# Substitutions in a nanobody against a PD-(D/E)XK nuclease domain

The target is a PD-(D/E)XK nuclease domain-containing protein, and the sequence here may be just one domain of it. The binder is a nanobody (VHH).

Target sequence: MDRPQGNIANSSGTVLEQNVVSTFKAKGFEVVKYSFWEKNKNKYGGELILKNVPFESIYGHKAYTEFLLKSKKYNLEIRIECKWQQSPGSVDEKLPYLYLNCVESMLENHIIIIIDGGGYKEGALKWIKESARTRKYQNSNMKNIQIMNIVEFMTWANNNF

Starting nanobody: QVQLQESGGGLVQAGGSLRLSCAVSGSDYTINPAGWYRQAPGKQREFVASINSEGITNYRDSVKGRFTISRDNAKNTVYLQMNSLKPEDTAVYYCNAQLSRVDRPQLISDYWGQGTQVTVSS

In silico complex, binder last:
């Protein structure tokens, strides 16, 4: 899986993505690249996990999230971002940027951010969770932003699908 | 299917008050965040106020102190009390709510009402 932000692409990020894919395939969802789906929407059914999903960032540049969950059965569209960090690094500073993109730029009102690996600082995790809970900076919209680790995500998926 | 129904709009003199209501059809749904938006002719729809399931509210700066959003969970209804109305508050007011079924409380979908006209004469 290619990542547009120049991450150190390794098996850890792939593990989160593989878990999302496996979870929803088991529930009858079809996995499709967004670019394929966009060009031929009538070829596909109503229960989809779209991969490599574009949005225009707060900078005005093209960016991507890992997934968009679409369901006609449940009348929903949920954007899914995966963040993995096992060791100390600069990814903590990216969480406020990600949050602002969720609020200002992504089209979907329901967004799940899967954060795992154990390397994120407590303050950064606390900040993004509290920001989502209090709808920080959401003066002009009503985003539902959920922060989960992979176990919580799988539990959520199993309880709802 | 589930619908949002706005009521309470109308014509009022500047300085007056109106109370908008947004009721969710059906008892098997729970309101998560809900809010009000408005759109004046020739303008983009703009945020007015919101309230989440914990009661945390947000307001557009130009309405703070004049408008109050509240919710009655027993009636599945969200209210907007609009006081000290000004001609520039004239718009169609839309209810927006994120709803979940009571048996799937973490599966949330977005719904809009049809709008109710508010006209404030000078």
């Amino acid at each position: 899986m290619d990542r547009p932000q120049g991450n150190i692409a390794n098996s850890s990020g792939t593990v989160l993505e593989q878990n999302v894919v496996s979870t929803f395939k088991a529930k009858g969802f079809e996995v499709v690249k967004y670019s394929f789906w966009e060009k031929n929407k009538n070829k596909y059914g109503g229960e989809l996990i779209l991969k490599n999903v574009p949005f225009e960032s707060i900078y005005g540049h093209k960016a991507y999230t890992e997934f968009l969950l679409k369901s006609k059965k449940y009348n929903l569209e949920i954007r899914i971002e995966c963040k993995w960090q096992q060791s100390p690094g600069s990814v903590d500073e990216k969480l406020p940027y990600l949050y602002l993109n969720c609020v200002e730029s992504m089209l979907e009102n329901h967004i799940i951010i899967i954060i795992d690996g154990g390397g994120y600082k407590e303050g950064a995790l606390k900040w993004i969770k509290e920001s989502a809970r209090t709808r920080k900076y959401q003066n002009s919209n009503m985003k539902n932003i959920q922060i989960m680790n992979i176990v919580e995500f799988m539990t959520w998926a199993n309880n709802n699908f | 299917q589930v619908q949002l129904q706005e009521s309470g709009g109308g014509l009022v003199q500047a300085g007056g008050s109106l109370r908008l209501s947004c009721a969710v059809s059906g008892s098997d749904y729970t309101i998560n965040p809900a809010g009000w938006y408005r759109q004046a002719p020739g303008k983009q729809r703009e945020f007015v106020a919101s309230i989440n399931s914990e009661g945390i509210t947000n307001y557009r700066d130009s309405v703070k102190g004049r408008f109050t959003i509240s919710r009655d969970n027993a009636k599945n209804t969200v209210y907007l009390q609009m006081n000290s109305l000004k001609p520039e508050d004239t718009a169609v007011y839309y209810c927006n709510a994120q709803l979940s079924r009571v048996d799937r409380p973490q599966l949330i979908s977005d719904y809009w009402g049809q709008g109710t006209q508010v006209t404030v004469s000078s």

Numbering is sequential along each chain, not an antibody scheme. One part of the target site is largely aromatic and hydrophobic, comprising Tyr74, Leu76, Trp156, Asn160 and Phe161. Another runs from helical Arg133 and Thr134 into a loop bearing Arg135 and Met142.

All structures and binding changes here are computed predictions, not measurements. Each variant is made from, and compared with, the best design so far, called the parent sequence. Substitutions are always in the binder.

## 1. Position 109

Q: What verdict would you give serine 109 to asparagine, in CDR3?

A: Strongly unfavourable; predicted binding falls sharply. Ser109 hydrogen-bonds to the backbone of target Tyr74 and Asn75, whereas the variant cannot be placed reliably on the target. The longer amide may fit poorly so close to that backbone. Serine stays.

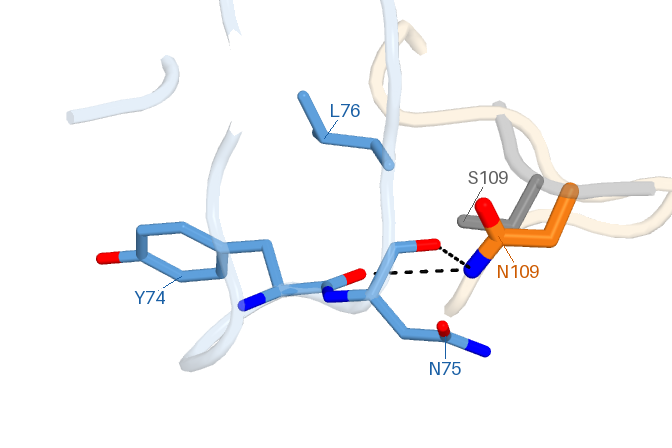
Serine 109 to asparagine, with the old side chain gray, the new one orange, and target Tyr74, Asn75 and Leu76 blue. In every panel, a dashed line is a polar contact in that particular model; the text follows the consensus of the predictions, so the two can differ.

## 2. Position 52

Q: Would asparagine 52 to tryptophan, in CDR2, outcompete the parent sequence?

A: Yes, by a wide predicted margin. Asn52 only grazes target Arg133 and Arg135, while Trp52 rests against Arg135 and Met142. The broad indole plausibly suits both arginine's flat charged group and methionine's nonpolar chain. Binder Glu54 also moves its salt bridge from target Arg133 to Arg135. This variant becomes the parent sequence.

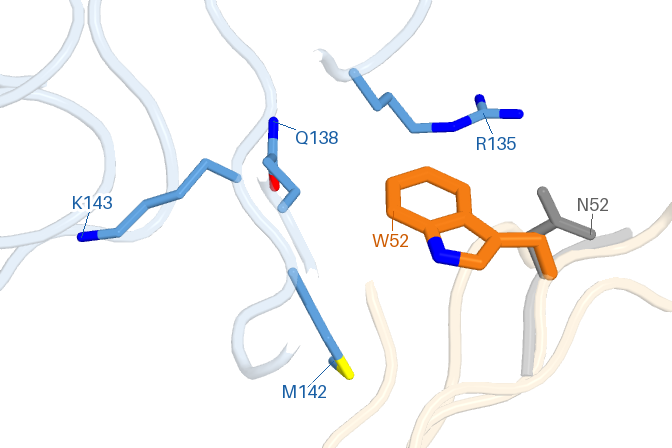
Asparagine 52 to tryptophan, with the old binder overlaid on the new pose, beside target Arg135, Gln138, Met142 and Lys143.

## 3. Position 107

Q: Is binding diminished by leucine 107 to phenylalanine, in CDR3?

A: Yes, predicted binding is diminished. Leu107 nestles among target Tyr74, Leu76, Asn160 and Phe161. Phenylalanine keeps these neighbours and adds Trp156, but binder Arg104 loses its packing against target Tyr74. The rigid ring may suit this patch less well despite touching more of it. Leucine stays.

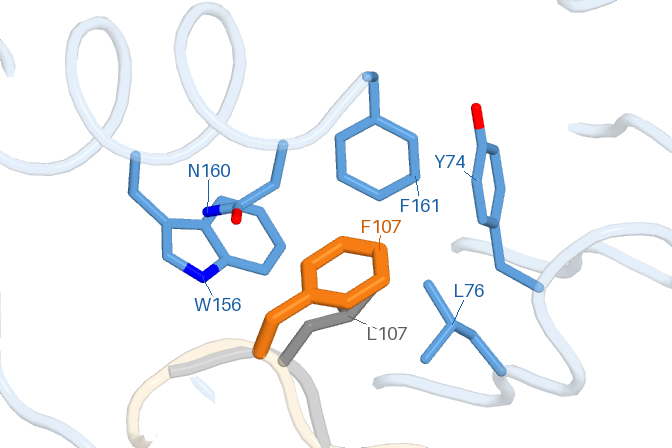
Leucine 107 to phenylalanine among target Tyr74, Leu76, Trp156, Asn160 and Phe161.

## 4. Positions 106 and 107

Q: What is your verdict on glutamine 106 to arginine plus leucine 107 to isoleucine?

A: Strongly unfavourable; modelled binding drops steeply. In the parent sequence, Gln106 lies against target Trp156 and hydrogen-bonds to it through its own backbone, while Leu107 occupies the hydrophobic patch. The variant has no dependable pose. Added charge or altered branching could be responsible, and neither substitution is kept.

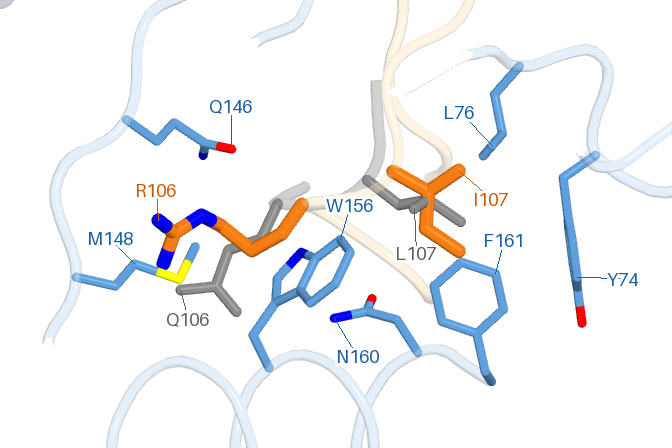
Glutamine 106 to arginine and leucine 107 to isoleucine near target Tyr74, Leu76, Trp156 and Phe161.

## 5. Position 33

Q: Would proline 33 to alanine, in CDR1, outcompete the parent sequence?

A: Yes, it is predicted to. Pro33 presses against target Met142, which alanine hardly reaches. Binder Gln98 now packs against that methionine, and binder Arg104 and Gln106 gain hydrogen bonds to target Asn160, though bonds to target Trp156 and Asn75 are lost. Removing proline's ring may let the loops settle better. Ala33 is carried forward.

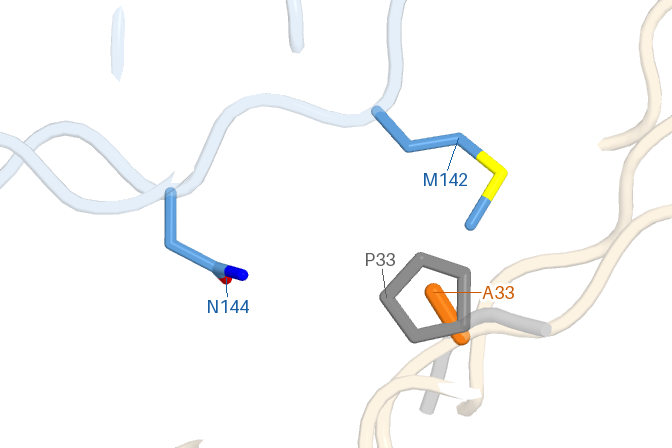
Proline 33 to alanine beside target Met142 and Asn144.

## 6. Positions 34 and 109

Q: Is binding diminished by alanine 34 to valine with serine 109 to threonine?

A: No; predicted binding is enhanced. Residue 34 only brushes target Met142 either way. Thr109 gives up serine's hydrogen bonds to the target backbone, keeps packing against Asn75 and reaches Leu76, whose nonpolar side chain may suit the added methyl group. Neither substitution can be credited alone, and both are kept.

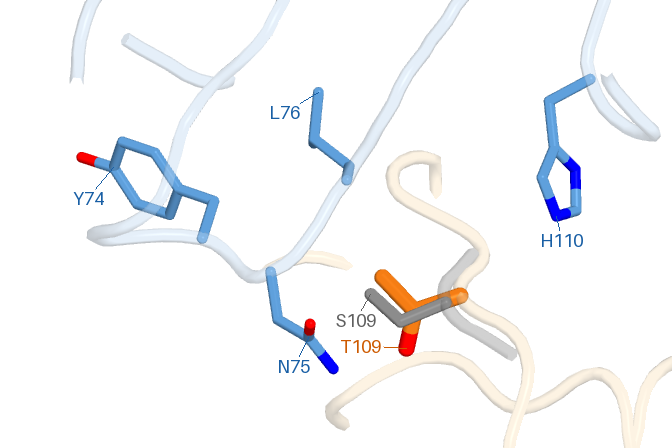
Serine 109 to threonine beside target Tyr74, Asn75, Leu76 and His110.

## 7. Position 110

Q: What verdict would you give aspartate 110 to leucine, in CDR3?

A: Unfavourable; computed binding goes down. Asp110 hydrogen-bonds to target Asn109 and His110, whereas leucine merely leans on Asn109. Binder Gln98 also loses its packing against His110. These polar target residues probably favour a hydrogen-bond partner, so aspartate stays.

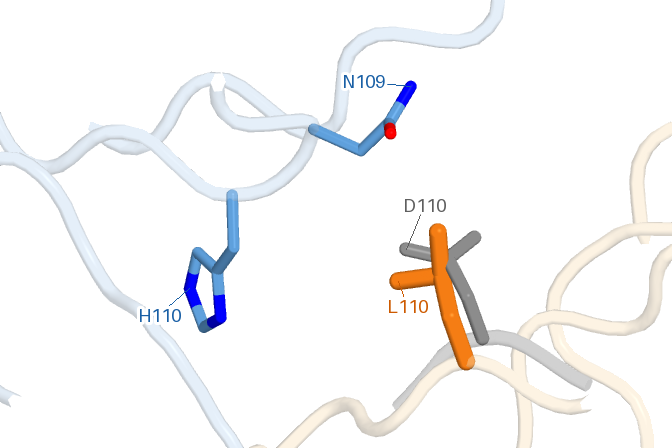
Aspartate 110 to leucine beside target Asn109 and His110.

## 8. Position 108

Q: Would isoleucine 108 to valine, in CDR3, outcompete the parent sequence?

A: Plausibly not; the predictions look evenly matched. Both branched side chains sit against target His110, suggesting that isoleucine's extra carbon adds little. The parent sequence is unchanged.

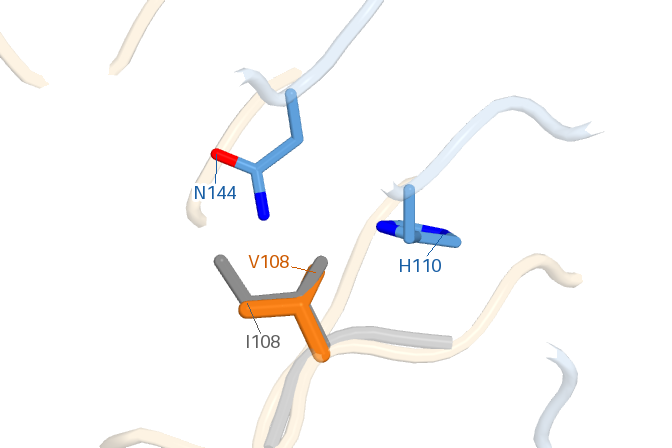
Isoleucine 108 to valine beside target His110 and Asn144.

## 9. Position 29

Q: Is binding diminished by tyrosine 29 to arginine, in CDR1?

A: No, predicted binding is about the same. Neither residue makes lasting contact with the target, which probably explains why swapping a ring for a charge matters so little. The substitution is not adopted here.

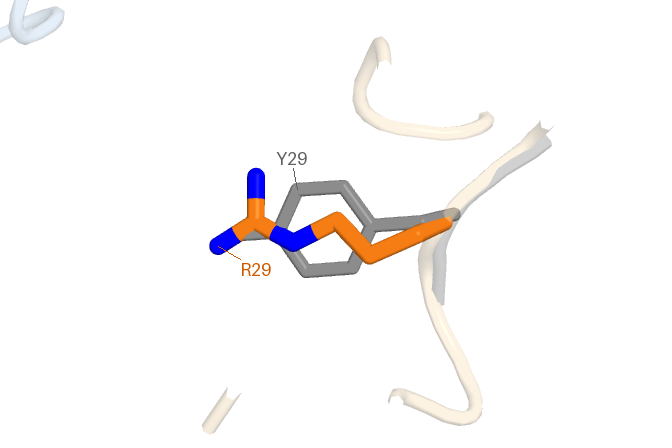
Tyrosine 29 to arginine, with no target residue close enough to draw.

## 10. Positions 35, 52, 107 and 108

Q: How would you judge glycine 35 to isoleucine, tryptophan 52 to glycine, leucine 107 to tryptophan and isoleucine 108 to tyrosine together?

A: Strongly unfavourable; expected binding is far lower. No reliable pose emerges. Gly52 removes the ring that covers target Arg135, Met142 and Lys143, while the other substitutions add bulk near Met142, the hydrophobic patch and His110. Lost packing and crowding are both plausible causes. None is kept.

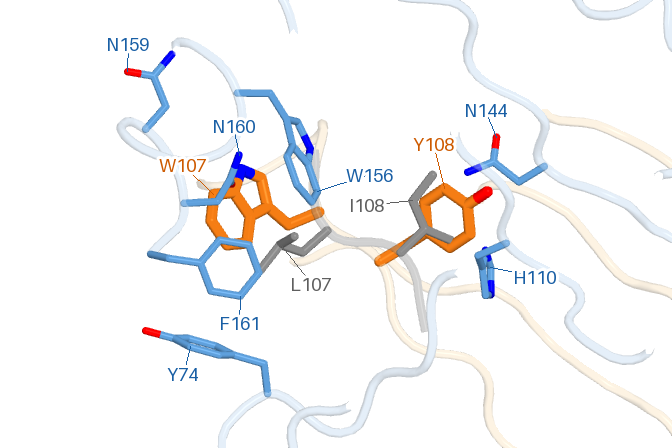
Leucine 107 to tryptophan and isoleucine 108 to tyrosine, overlaid on the earlier pose, near target Tyr74, His110, Trp156 and Phe161.

## 11. Positions 28, 29, 52 and 108

Q: Would aspartate 28 to isoleucine, tyrosine 29 to arginine, tryptophan 52 to threonine and isoleucine 108 to valine together outcompete the parent sequence?

A: Yes, the prediction favours them. Residues 28 and 29 still make no steady target contact. Thr52 retains packing against target Arg135 but gives up Met142 and Lys143, and the backbone of Val108 hydrogen-bonds to target His110. Binder Glu54 returns its salt bridge to Arg133, and binder Gln98 gains a hydrogen bond to Arg135.

A smaller residue 52 may make room for this polar network. The substitutions at 29 and 108 are neutral alone, but the source of the gain is not isolated. All four are carried forward.

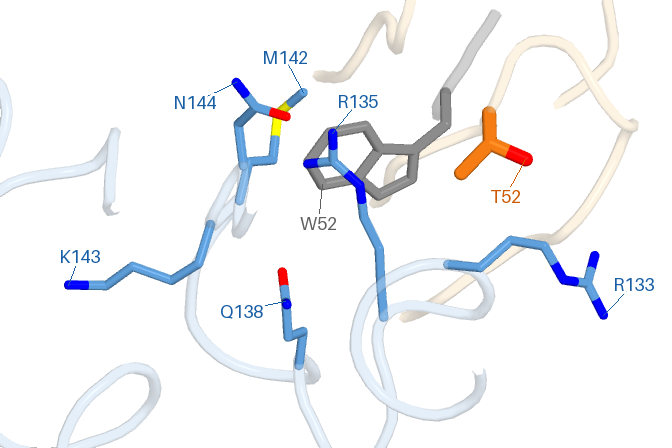
Tryptophan 52 to threonine near target Arg133, Arg135, Met142 and Lys143.

## 12. Positions 35, 52, 59 and 104

Q: Is binding diminished by combining glycine 35 to arginine, threonine 52 to valine, tyrosine 59 to arginine and arginine 104 to asparagine?

A: Yes, predicted binding is greatly diminished. In the parent sequence, Thr52 meets target Arg135 and Arg104 meets target Tyr74, while Gly35 and Tyr59 skim Met142 and Asn139 respectively. Arg35 might crowd the interface, but the variant's placement is too uncertain to tell. The parent sequence stands.

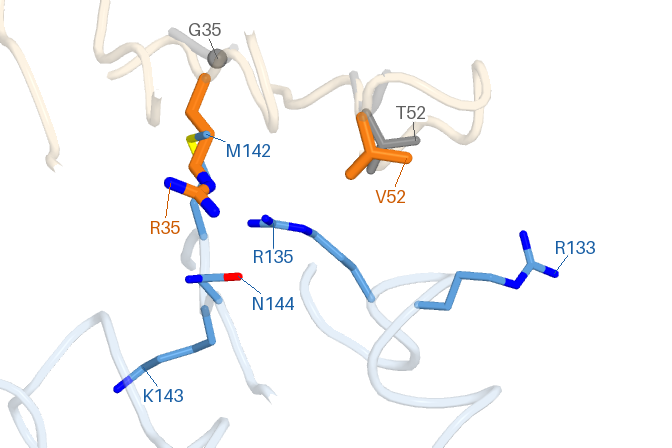
Threonine 52 to valine and glycine 35 to arginine, overlaid on the earlier pose, near target Arg133, Arg135 and Met142.

## 13. Position 50

Q: What verdict would you give serine 50 to glutamine, in CDR2?

A: Strongly unfavourable; modelled binding falls a long way. Both residues touch target Met142. Elsewhere, binder Asn58 and Asp110 lose packing against target Gln138 and His110, while binder Gln106 and Val108 gain some. These contacts do not explain so large a drop, though glutamine may be too long here. Serine stays.

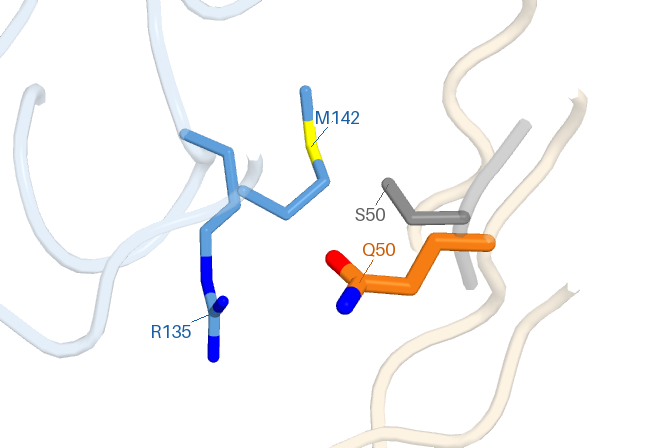
Serine 50 to glutamine beside target Arg135 and Met142.

## 14. Position 59

Q: Would tyrosine 59 to glutamate, in CDR2, outcompete the parent sequence?

A: Plausibly not; predicted binding is about level. Either residue scarcely reaches target Asn139, suggesting a peripheral position. A new hydrogen bond from binder Asn58 to the backbone of target Arg135 brings no clear benefit. Tyrosine stays.

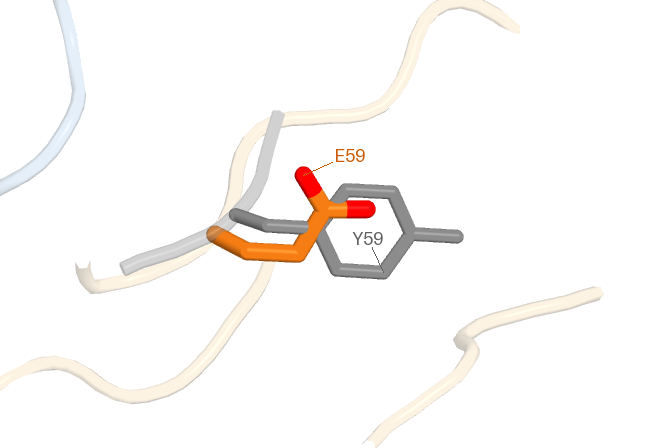
Tyrosine 59 to glutamate, with no target residue near enough to show.

## 15. Positions 34, 98, 108 and 110

Q: Is binding diminished by combining valine 34 to isoleucine, glutamine 98 to arginine, valine 108 to leucine and aspartate 110 to asparagine?

A: Yes, computed binding is severely diminished. In the parent sequence, Gln98 hydrogen-bonds to target Arg135 and the Met142 backbone, Val108 and Asp110 bond to target His110, and Val34 grazes Met142. The variant yields no trustworthy pose. Repulsion between binder Arg98 and target Arg135 is one possible cause among several. None is kept.

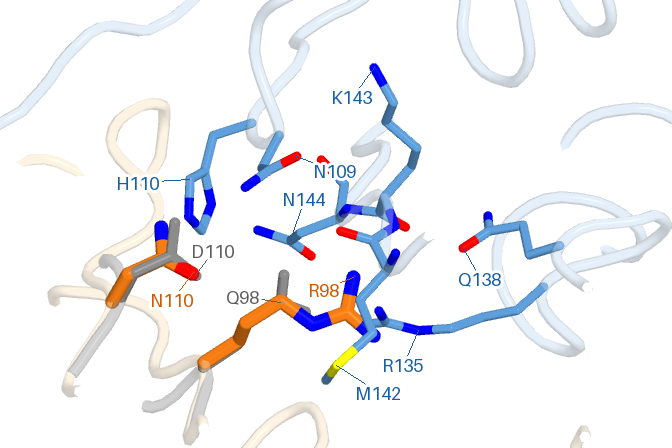
Glutamine 98 to arginine and aspartate 110 to asparagine, overlaid on the earlier pose, near target Asn109, His110, Arg135 and Met142.

## What this target wants from a binder

The best design is variant 11, with a confidently modelled interface and far better predicted binding than the start. It carries Ile28, Arg29, Ala33, Val34, Thr52, Val108 and Thr109.

Final nanobody: QVQLQESGGGLVQAGGSLRLSCAVSGSIRTINAVGWYRQAPGKQREFVASITSEGITNYRDSVKGRFTISRDNAKNTVYLQMNSLKPEDTAVYYCNAQLSRVDRPQLVTDYWGQGTQVTVSS

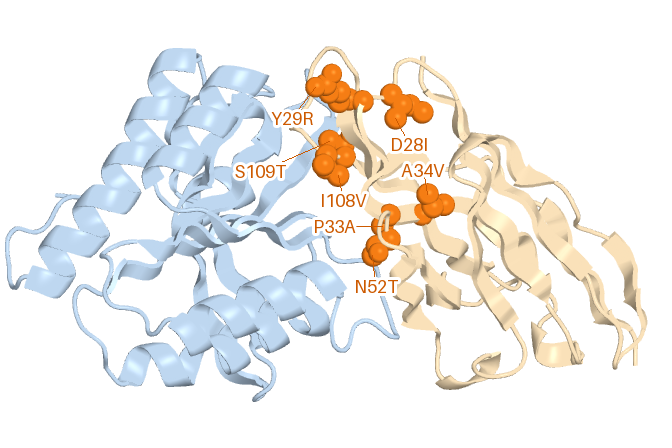
The final complex, with the target pale blue, the binder pale orange and side chains that differ from the start as orange spheres.

At the target's hydrophobic patch, the predictions favour leucine at binder position 107, flanked by Arg104 against Tyr74, Gln106 hydrogen-bonding to the helix bearing Trp156, and Thr109 against Leu76. Beside target His110, they favour a hydrogen-bond acceptor, aspartate, at binder position 110 and accept valine or isoleucine at 108.

Around target Met142, they favour small residues at binder positions 33 and 50, with framework Tyr37 and Phe47 supplying aromatic packing. Binder Gln98 links target His110, Arg135 and Met142, and binder Glu54 pairs with a target arginine. Position 52 does well when it packs against Arg135, either as tryptophan or, in the final combination, as threonine.

The predictions argue against asparagine at binder position 109, phenylalanine at 107, leucine at 110 and glutamine at 50. Bulk at 35 and arginine at 98 or 106 also deserve caution, although they appear only alongside other substitutions.